# Antibody recognition of the UPF0125 protein MEALZ_1990

The target was MEALZ_1990, a small UPF0125 protein from Pseudomonadota. Its binding site centred on a helical surface bearing charged and hydrophobic side chains, flanked by strands and loops.

Target sequence: MAEKFIRVEVAYAKPEQQVILNASVPEGATVEEAIIKSGVLTRFPEIDLSQAKVGIFSSACKLDRVLKEFDRIEIYRPLLHDPKESRRNKAAKE

Starting antibody Fv: VH: EVQLLESGGGLVQPGGSLRLSCAASGFTFNNFAMTWVRQAPGKGLEWVSSIFPIGGNTYYADSVKGRFTISRDNSKNTLYLQMNSLRAEDTAVYYCAKELVQDVEDELFGLWGRGTLVTVSS VL: DIQMTQSPSSLSASVGDRVTITCRASQSVSSGLNWYQQKPGKAPKLLIYAASNLLSGVPSRFSGSGSGTDFTLTISSLQPEDFATYYCQQDNGRSSTFGQGTKLEIK

In silico complex, binder last:
Amino acid sequence: MAEKFIRVEVAYAKPEQQVILNASVPEGATVEEAIIKSGVLTRFPEIDLSQAKVGIFSSACKLDRVLKEFDRIEIYRPLLHDPKESRRNKAAKE
Amino acid sequence: EVQLLESGGGLVQPGGSLRLSCAASGFTFNNFAMTWVRQAPGKGLEWVSSIFPIGGNTYYADSVKGRFTISRDNSKNTLYLQMNSLRAEDTAVYYCAKELVQDVEDELFGLWGRGTLVTVSS
Amino acid sequence: DIQMTQSPSSLSASVGDRVTITCRASQSVSSGLNWYQQKPGKAPKLLIYAASNLLSGVPSRFSGSGSGTDFTLTISSLQPEDFATYYCQQDNGRSSTFGQGTKLEIK
């Protein structure tokens, strides 16, 4: 008797690039569980999951939403003016 | 520096209770599932319980279900294990661990604490 | 529930030997098969994740292979610091199961 797994994707978009990670999770897993296990938060430590906006196929959803196989979870970067990021971007151009 | 530090172990009689704590620092605690793993003296590793950070989903080994309760306080970066109805077979070193992730190298090496000893004995 | 069975349960070997430890799962596993090293009095240390990926900083003499139900950890040329207990672990994203361990001792 085999435990059934599904495959999903977790996407995080930066202004210049989208990153898509795969996750293999048990059937019945939630959006939060897949995000945690995908490694996206290790790769992008600037994401705070408690404040993040998420969706599936461009529709907003909650972290407790149950996944279907081949769902793509999208983590949205908040669009905020950040003086620290502005200084860094300016320094990079010089 | 990334650290996990367990506390709350000690000697307790069968049927008694203990509450373990694990203080976390050096990483975004709210972004990770946390787990308890135990090791009886001279024995192998046994997964005990895991908890997810935001939705709070919890999972337990059959050996502890109904007796142990995992919880976390994200504002204090602290993981807890409430252990009730303790038995001699619960005697072990209890490790706090950050769960591994898929698809990326986890540079934190599946971070584990140093462990805290729980002894259940008359 | 998935059960993980390691063999052998203990092994004596000499420095320079090639050592192989196996792990069998009670059902096919997808990707969460990991290998740990544990020395007395210390917490386990991850060596290999996802069956075959060597963690940065782990010596290249360690390797992992296998798929489905059968997995192998190999040390190609044993060094003095490799004498330890080794565990495989299946992690399904919610819970995990460890093998019973393999104690590797100096001959």

All structures and binding effects came from computation, and none was tested by experiment. The prefixes H: and L: mark the antibody's heavy and light chains, each numbered sequentially, and unprefixed residues belong to the target. Each mutant was built on the running best, initially the starting Fv, and compared with it.

## CDR-H2 and CDR-L3 at the helical glutamates

The first mutant had leucine in place of H:Pro53, which lay against Glu32 and Ile36, and glutamine in place of H:Asn57, which hydrogen-bonded to Glu33. Computed binding went down sharply. No reliable pose emerged, possibly because the longer side chains disturbed the fit of CDR-H2.

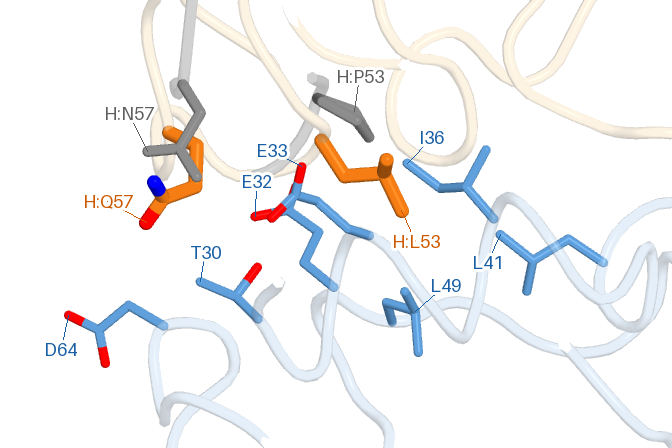
Leucine at H:53 and glutamine at H:57 near Glu32, Glu33 and Ile36, with old side chains gray, new ones orange and target residues blue. These views use one predicted model apiece and draw its polar contacts as dashes; the description keeps to bonds found in a majority of the models.

Lysine went in place of H:Ile54, which nestled among Glu32, Leu49, Ser50 and Leu63 and bonded to Glu32 through its backbone. The mutant was predicted to bind far worse. Its placement was uncertain, but this partly hydrophobic pocket probably could not accommodate a buried charge.

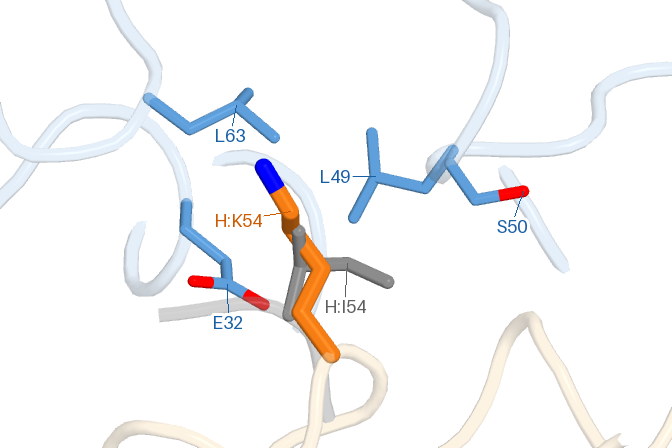
Lysine at H:54 with Glu32, Leu49, Ser50 and Leu63.

Glutamate in place of H:Gly55, whose backbone bonded to Glu32, came with isoleucine in place of L:Arg94, which touched Pro26, bonded to the Gly28 backbone and formed a salt bridge with Glu33. The pair was expected to hurt greatly, and gave no dependable pose. Repulsion between the new carboxylate and Glu32 may have contributed.

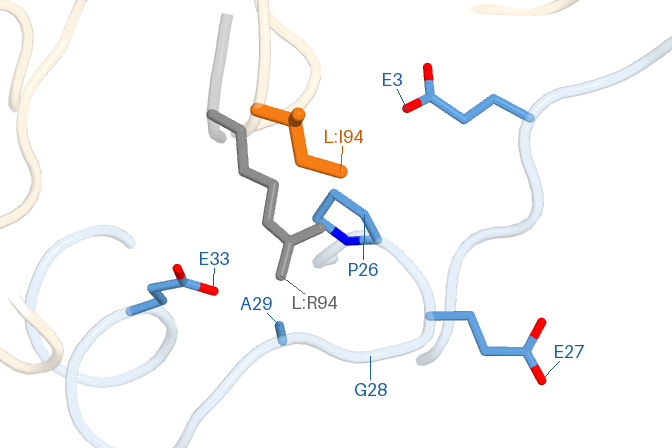
Isoleucine at L:94, overlaid on the earlier pose, near Pro26, Gly28 and Glu33.

The same sites then received asparagine in place of H:Gly55 and tyrosine in place of L:Arg94. Computed binding went up, and both were carried forward. H:Asn55 added a side-chain hydrogen bond to Glu32, while L:Tyr94 rested against Pro26 and Glu33. Together these contacts apparently outweighed the lost salt bridge.

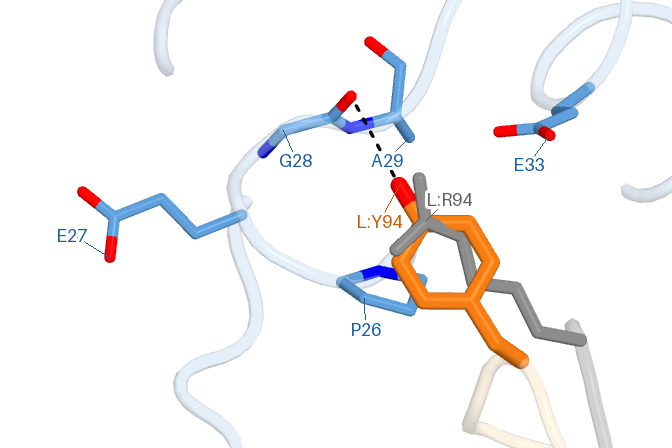
Tyrosine at L:94 beside Pro26 and Glu33.

## The rim of the site and the strands

Serine in place of H:Asp106, which contacted Thr42, was paired with glutamate in place of L:Tyr94, the ring against Pro26 and Glu33. Predicted binding fell steeply, leaving no trustworthy pose. An acid beside Glu33 was a plausible liability, though neither substitution was tested alone.

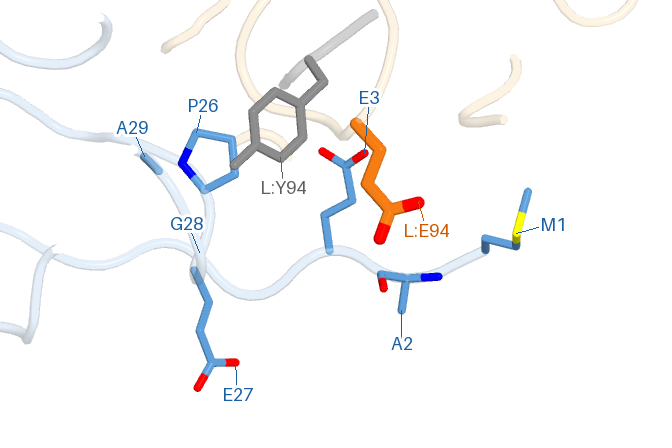
Glutamate at L:94, overlaid on the earlier pose, near Glu3, Pro26 and Glu27.

Leucine was put in place of L:Asn92, which leaned on Phe5. This mutant was predicted to bind better and became the running best. The leucine touched Phe5 and Ser24, and H:Asn55 gained a bond to the Leu63 backbone, although H:Phe32 lost its packing against Thr42 and L:Asp1 approached the like-charged Glu3. Asparagine may simply have been a poor neighbour for the Phe5 ring.

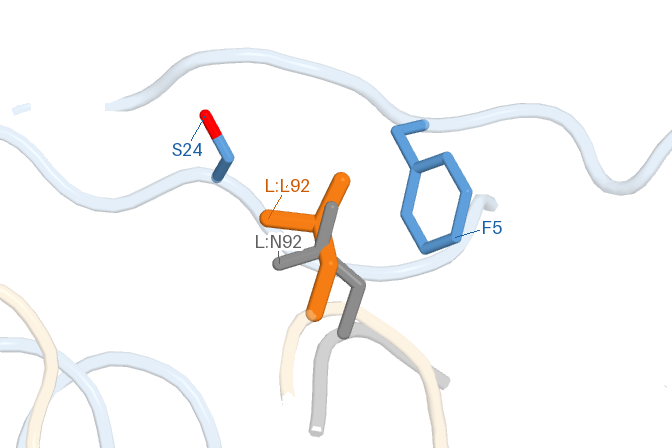
Leucine at L:92 with Phe5 and Ser24.

Threonine in place of H:Asn31 accompanied tyrosine in place of H:Asp106. The asparagine had touched Leu41 and bonded to the backbones of Ile47 and Leu49, while the aspartate had met Thr42. Computed binding dropped greatly, and the complex could not be placed reliably. Lost hydrogen bonds or crowding by the ring could have been responsible.

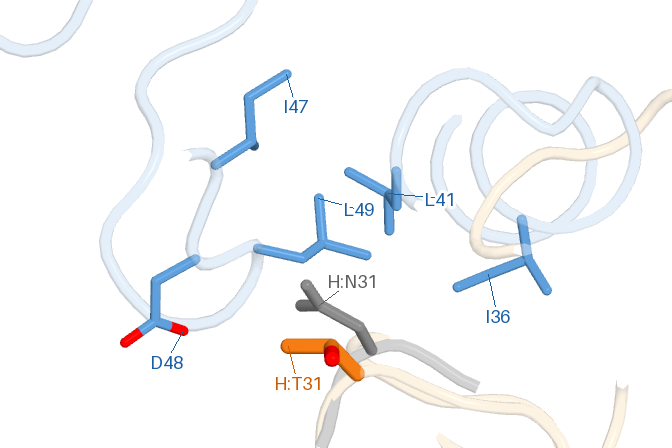
Threonine at H:31, overlaid on the earlier pose, near Leu41, Ile47 and Leu49.

The next mutant carried asparagine in place of H:Asp103, which had no lasting contact, and serine in place of L:Gly93, which grazed Glu3, Phe5, Pro26 and Lys37. The substitutions were expected to help, and both were kept. H:Asn103 lay against Leu21 and bonded to the backbones of Asn22 and Ser38, L:Ser93 met Phe5, and H:Phe52 reached Lys37. Unlike a carboxylate, an amide can donate hydrogen bonds to backbone carbonyls, which may explain part of the gain.

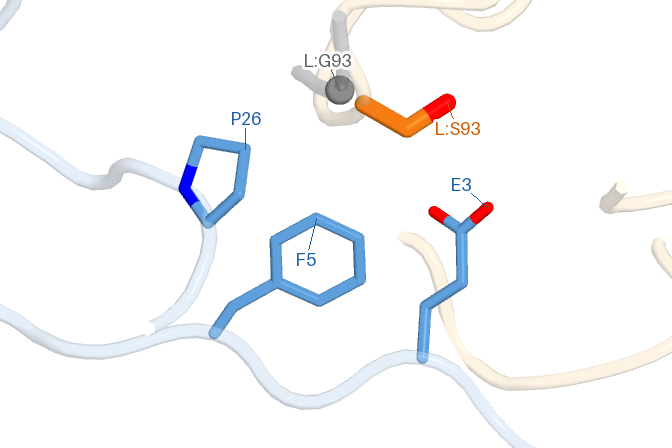
Serine at L:93 with Glu3, Phe5 and Pro26.

## Around Glu33 and Lys37

Serine went in place of L:Tyr94, which by now touched Pro26, Glu33 and Lys37 and hydrogen-bonded to Glu33. Computed binding was essentially unchanged, and tyrosine stayed. The serine only brushed Pro26, and the salt bridge from H:Glu99 to Lys37 disappeared, suggesting that neither ring nor bridge was indispensable.

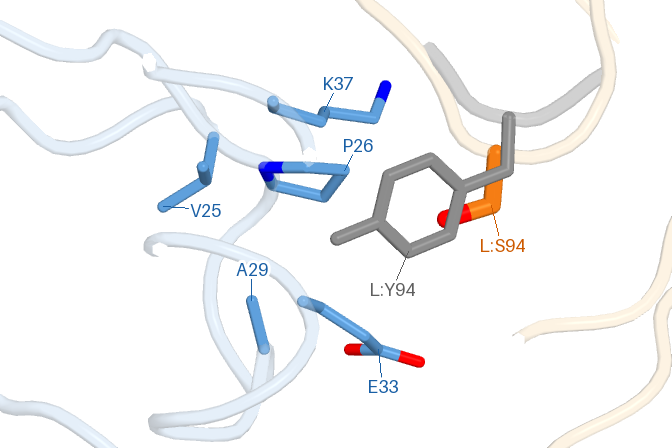
Serine at L:94 with Pro26, Glu33 and Lys37.

Tyrosine in place of H:Asn57, a hydrogen-bond partner of Glu33, was combined with arginine in place of L:Ser93, which touched Phe5. The prediction was for much worse binding. The arginine still met Phe5, but the tyrosine lay on Thr30 without bonding to Glu33, and H:Phe52 lost Lys37. The missing hydrogen bond was one likely cost.

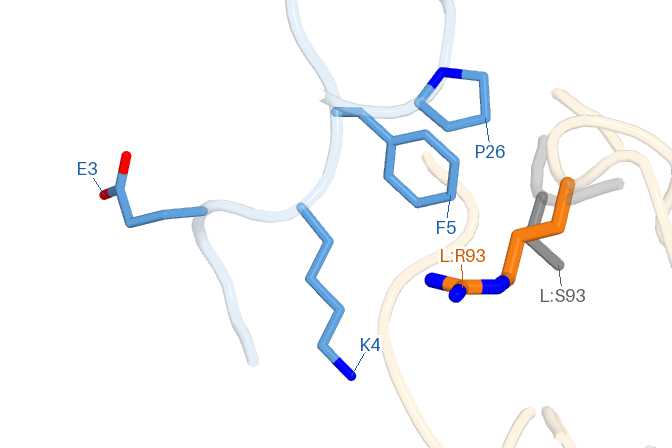
Arginine at L:93 with Glu3, Lys4, Phe5 and Pro26.

Another mutant had leucine in place of H:Phe32, which skimmed Ile36 and Thr42, and methionine in place of H:Ile54, in the pocket by Leu49 and Leu63. Computed binding went down. The leucine made no stable contact and the methionine preserved all of isoleucine's, so the contacts offered little explanation.

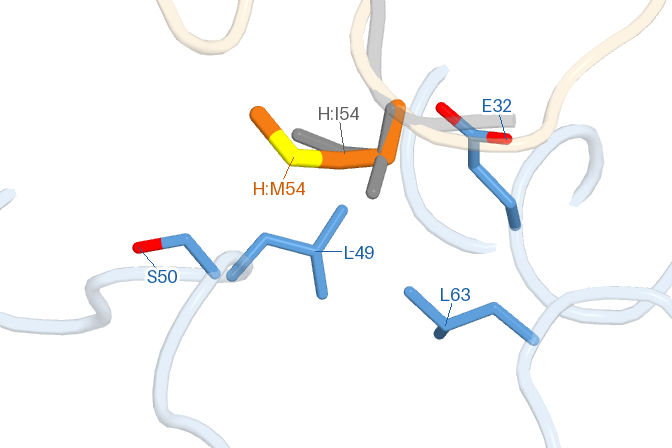
Methionine at H:54 with Glu32, Leu49, Ser50 and Leu63.

Valine in place of H:Tyr59, which hydrogen-bonded to Glu33, came with alanine in place of H:Leu100, whose backbone bonded to Lys37. This was expected to hurt severely, and no convincing pose was found. Valine could not supply the hydroxyl's bond, and alanine may have supported CDR-H3 less well.

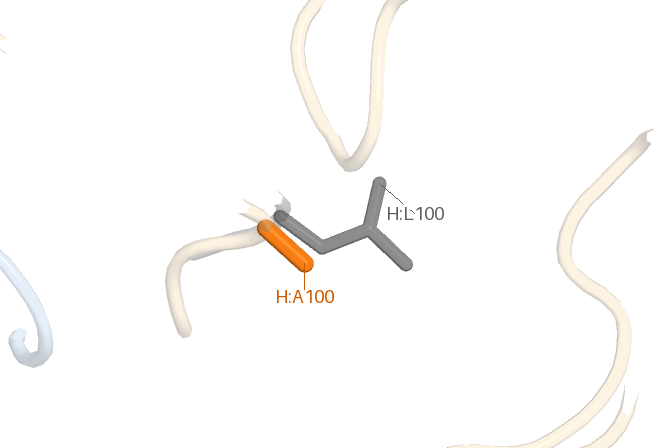
Alanine at H:100, with no target residue near enough to draw.

## The Phe5 patch and the Glu32 pocket

Serine was put in place of L:Leu92, which touched Phe5 and Ser24. The mutant was predicted to bind about equally well, and leucine was retained. Serine kept only the Phe5 contact, so leucine's earlier advantage over asparagine probably did not depend on hydrophobic bulk or on reaching Ser24.

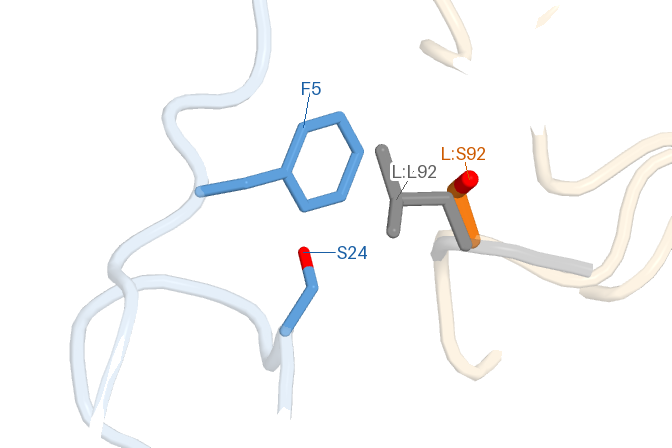
Serine at L:92 with Phe5 and Ser24.

Leucine in place of H:Phe52, which covered Glu33, Ile36 and Lys37, was joined by aspartate in place of H:Asn55, which bonded to Glu32 and touched Asp64. Computed binding fell a long way. The leucine met only Glu32 and Glu33, while the aspartate, despite hydrogen bonds involving backbone atoms, sat near the negative charges of Glu32 and Asp64. H:Asn57 and L:Tyr94 also lost their bonds to Glu33. Repulsion and poorer packing probably both contributed.

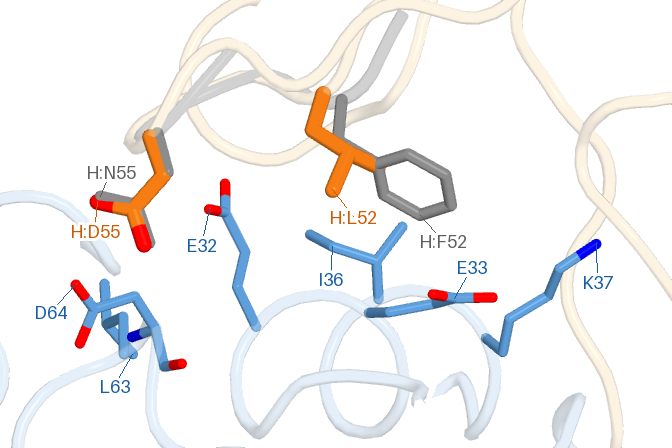
Leucine at H:52 and aspartate at H:55 with Glu32, Glu33, Ile36, Lys37 and Asp64.

Threonine in place of H:Asn31, now touching just Leu41, was paired with glutamine in place of H:Pro53, which rested on Ile36. The pair was predicted to bind far worse. Threonine kept the Leu41 contact, whereas glutamine scarcely reached Glu32 and Ile36, hinting that proline's compact, rigid ring mattered.

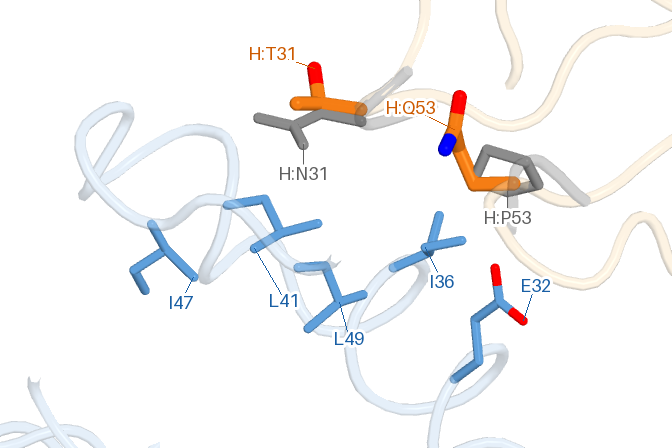
Threonine at H:31 and glutamine at H:53 with Glu32, Ile36 and Leu41.

Threonine went in place of H:Asn55, beside Glu32 and Asp64, and aspartate in place of H:Asn103, which engaged Leu21, Asn22 and Ser38. These substitutions were expected to hurt. Threonine preserved the old contacts and added packing against Glu32 and Leu63, but aspartate disengaged and H:Phe52 lost Lys37. The reversion at H:103 seemed the likelier cause.

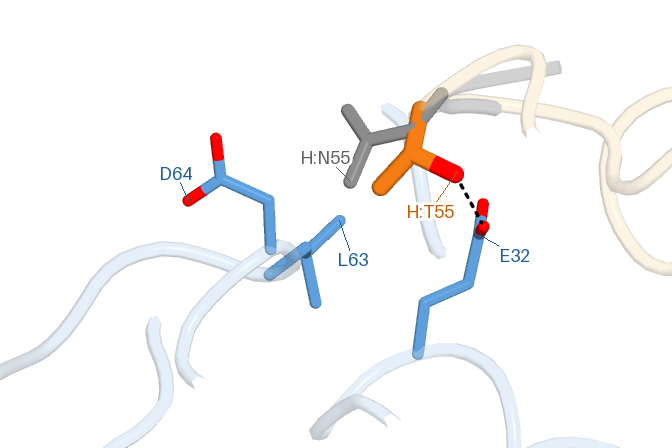
Threonine at H:55 with Glu32, Leu63 and Asp64.

Lysines were put in place of L:Ser93, against Phe5, and L:Tyr94, against Pro26, Glu33 and Lys37. Computed binding held roughly steady, and neither was adopted. L:Lys93 touched Glu3 and bonded to its backbone, while L:Lys94 retained Pro26. Elsewhere H:Tyr59 gained packing with Glu33 and L:Ser30 with Phe5, and L:Gln27 lost packing with Glu3. This edge seemed able to exchange contacts at little cost.

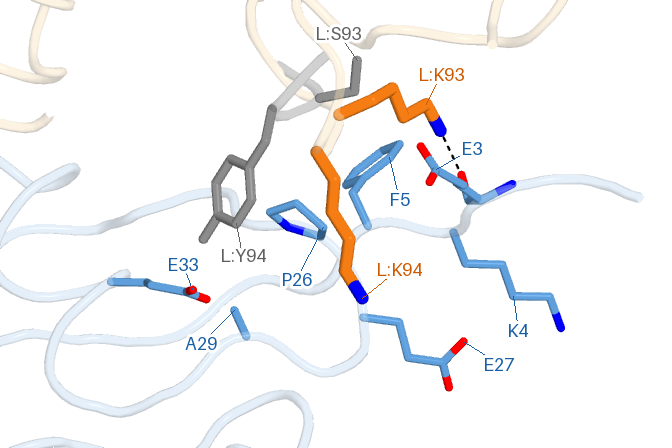
Lysines at L:93 and L:94 with Glu3, Phe5, Pro26 and Glu33.

Asparagine in place of H:Ile54, the pocket residue, came with threonine in place of H:Asn57, bonded to Glu33. Predicted binding declined. H:Asn54 gained a hydrogen bond to Glu32 but lost Leu49, the threonine hardly reached Glu33, and H:Phe52 lost Lys37. The new bond apparently did not repay these losses.

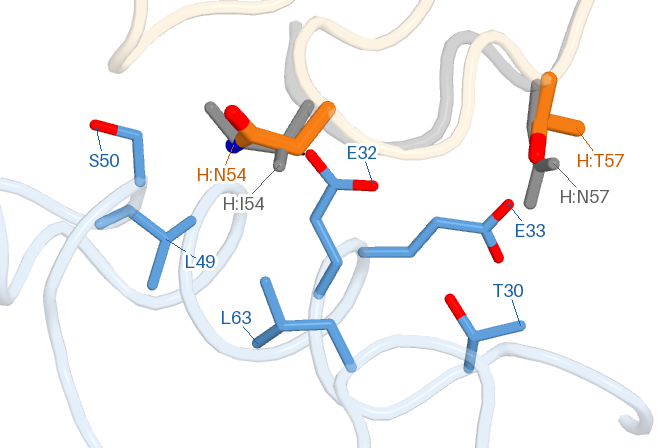
Asparagine at H:54 and threonine at H:57 with Glu32, Glu33, Leu49 and Leu63.

## The interface as a whole

The overall best design carried H:Asn55, H:Asn103, L:Leu92, L:Ser93 and L:Tyr94. It was predicted to bind far better than the starting Fv, with a confidently modelled interface.

Final design: VH: EVQLLESGGGLVQPGGSLRLSCAASGFTFNNFAMTWVRQAPGKGLEWVSSIFPINGNTYYADSVKGRFTISRDNSKNTLYLQMNSLRAEDTAVYYCAKELVQNVEDELFGLWGRGTLVTVSS VL: DIQMTQSPSSLSASVGDRVTITCRASQSVSSGLNWYQQKPGKAPKLLIYAASNLLSGVPSRFSGSGSGTDFTLTISSLQPEDFATYYCQQDLSYSSTFGQGTKLEIK

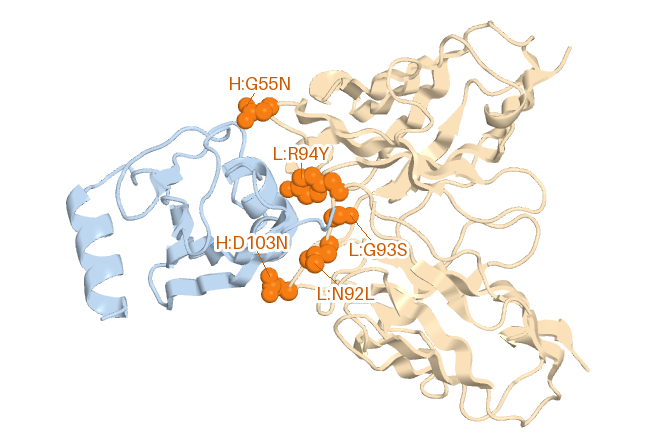
The final complex, with the target pale blue, the antibody pale orange and side chains differing from the start as orange spheres.

The predictions favoured a closely fitted CDR-H2: isoleucine at H:54 against Leu49 and Leu63, phenylalanine and proline at H:52 and H:53 over Ile36, and neutral hydrogen-bond donors at H:55, H:57 and H:59 facing Glu32 and Glu33. In CDR-H3, H:Leu100 and H:Gln102 held Lys37 through their backbones, and an amide appeared preferable to an acid at H:103. CDR-L3 was more permissive, accepting leucine or serine at L:92 and tyrosine, serine or lysine at L:94.

The predictions disfavoured lysine at H:54, acids at H:55 or L:94 near the target's carboxylates, and every replacement tried for H:Asn31, H:Pro53, H:Asn57 or H:Asp106. Of these warnings, only the lysine was tested alone, and the rest were inferred from paired substitutions.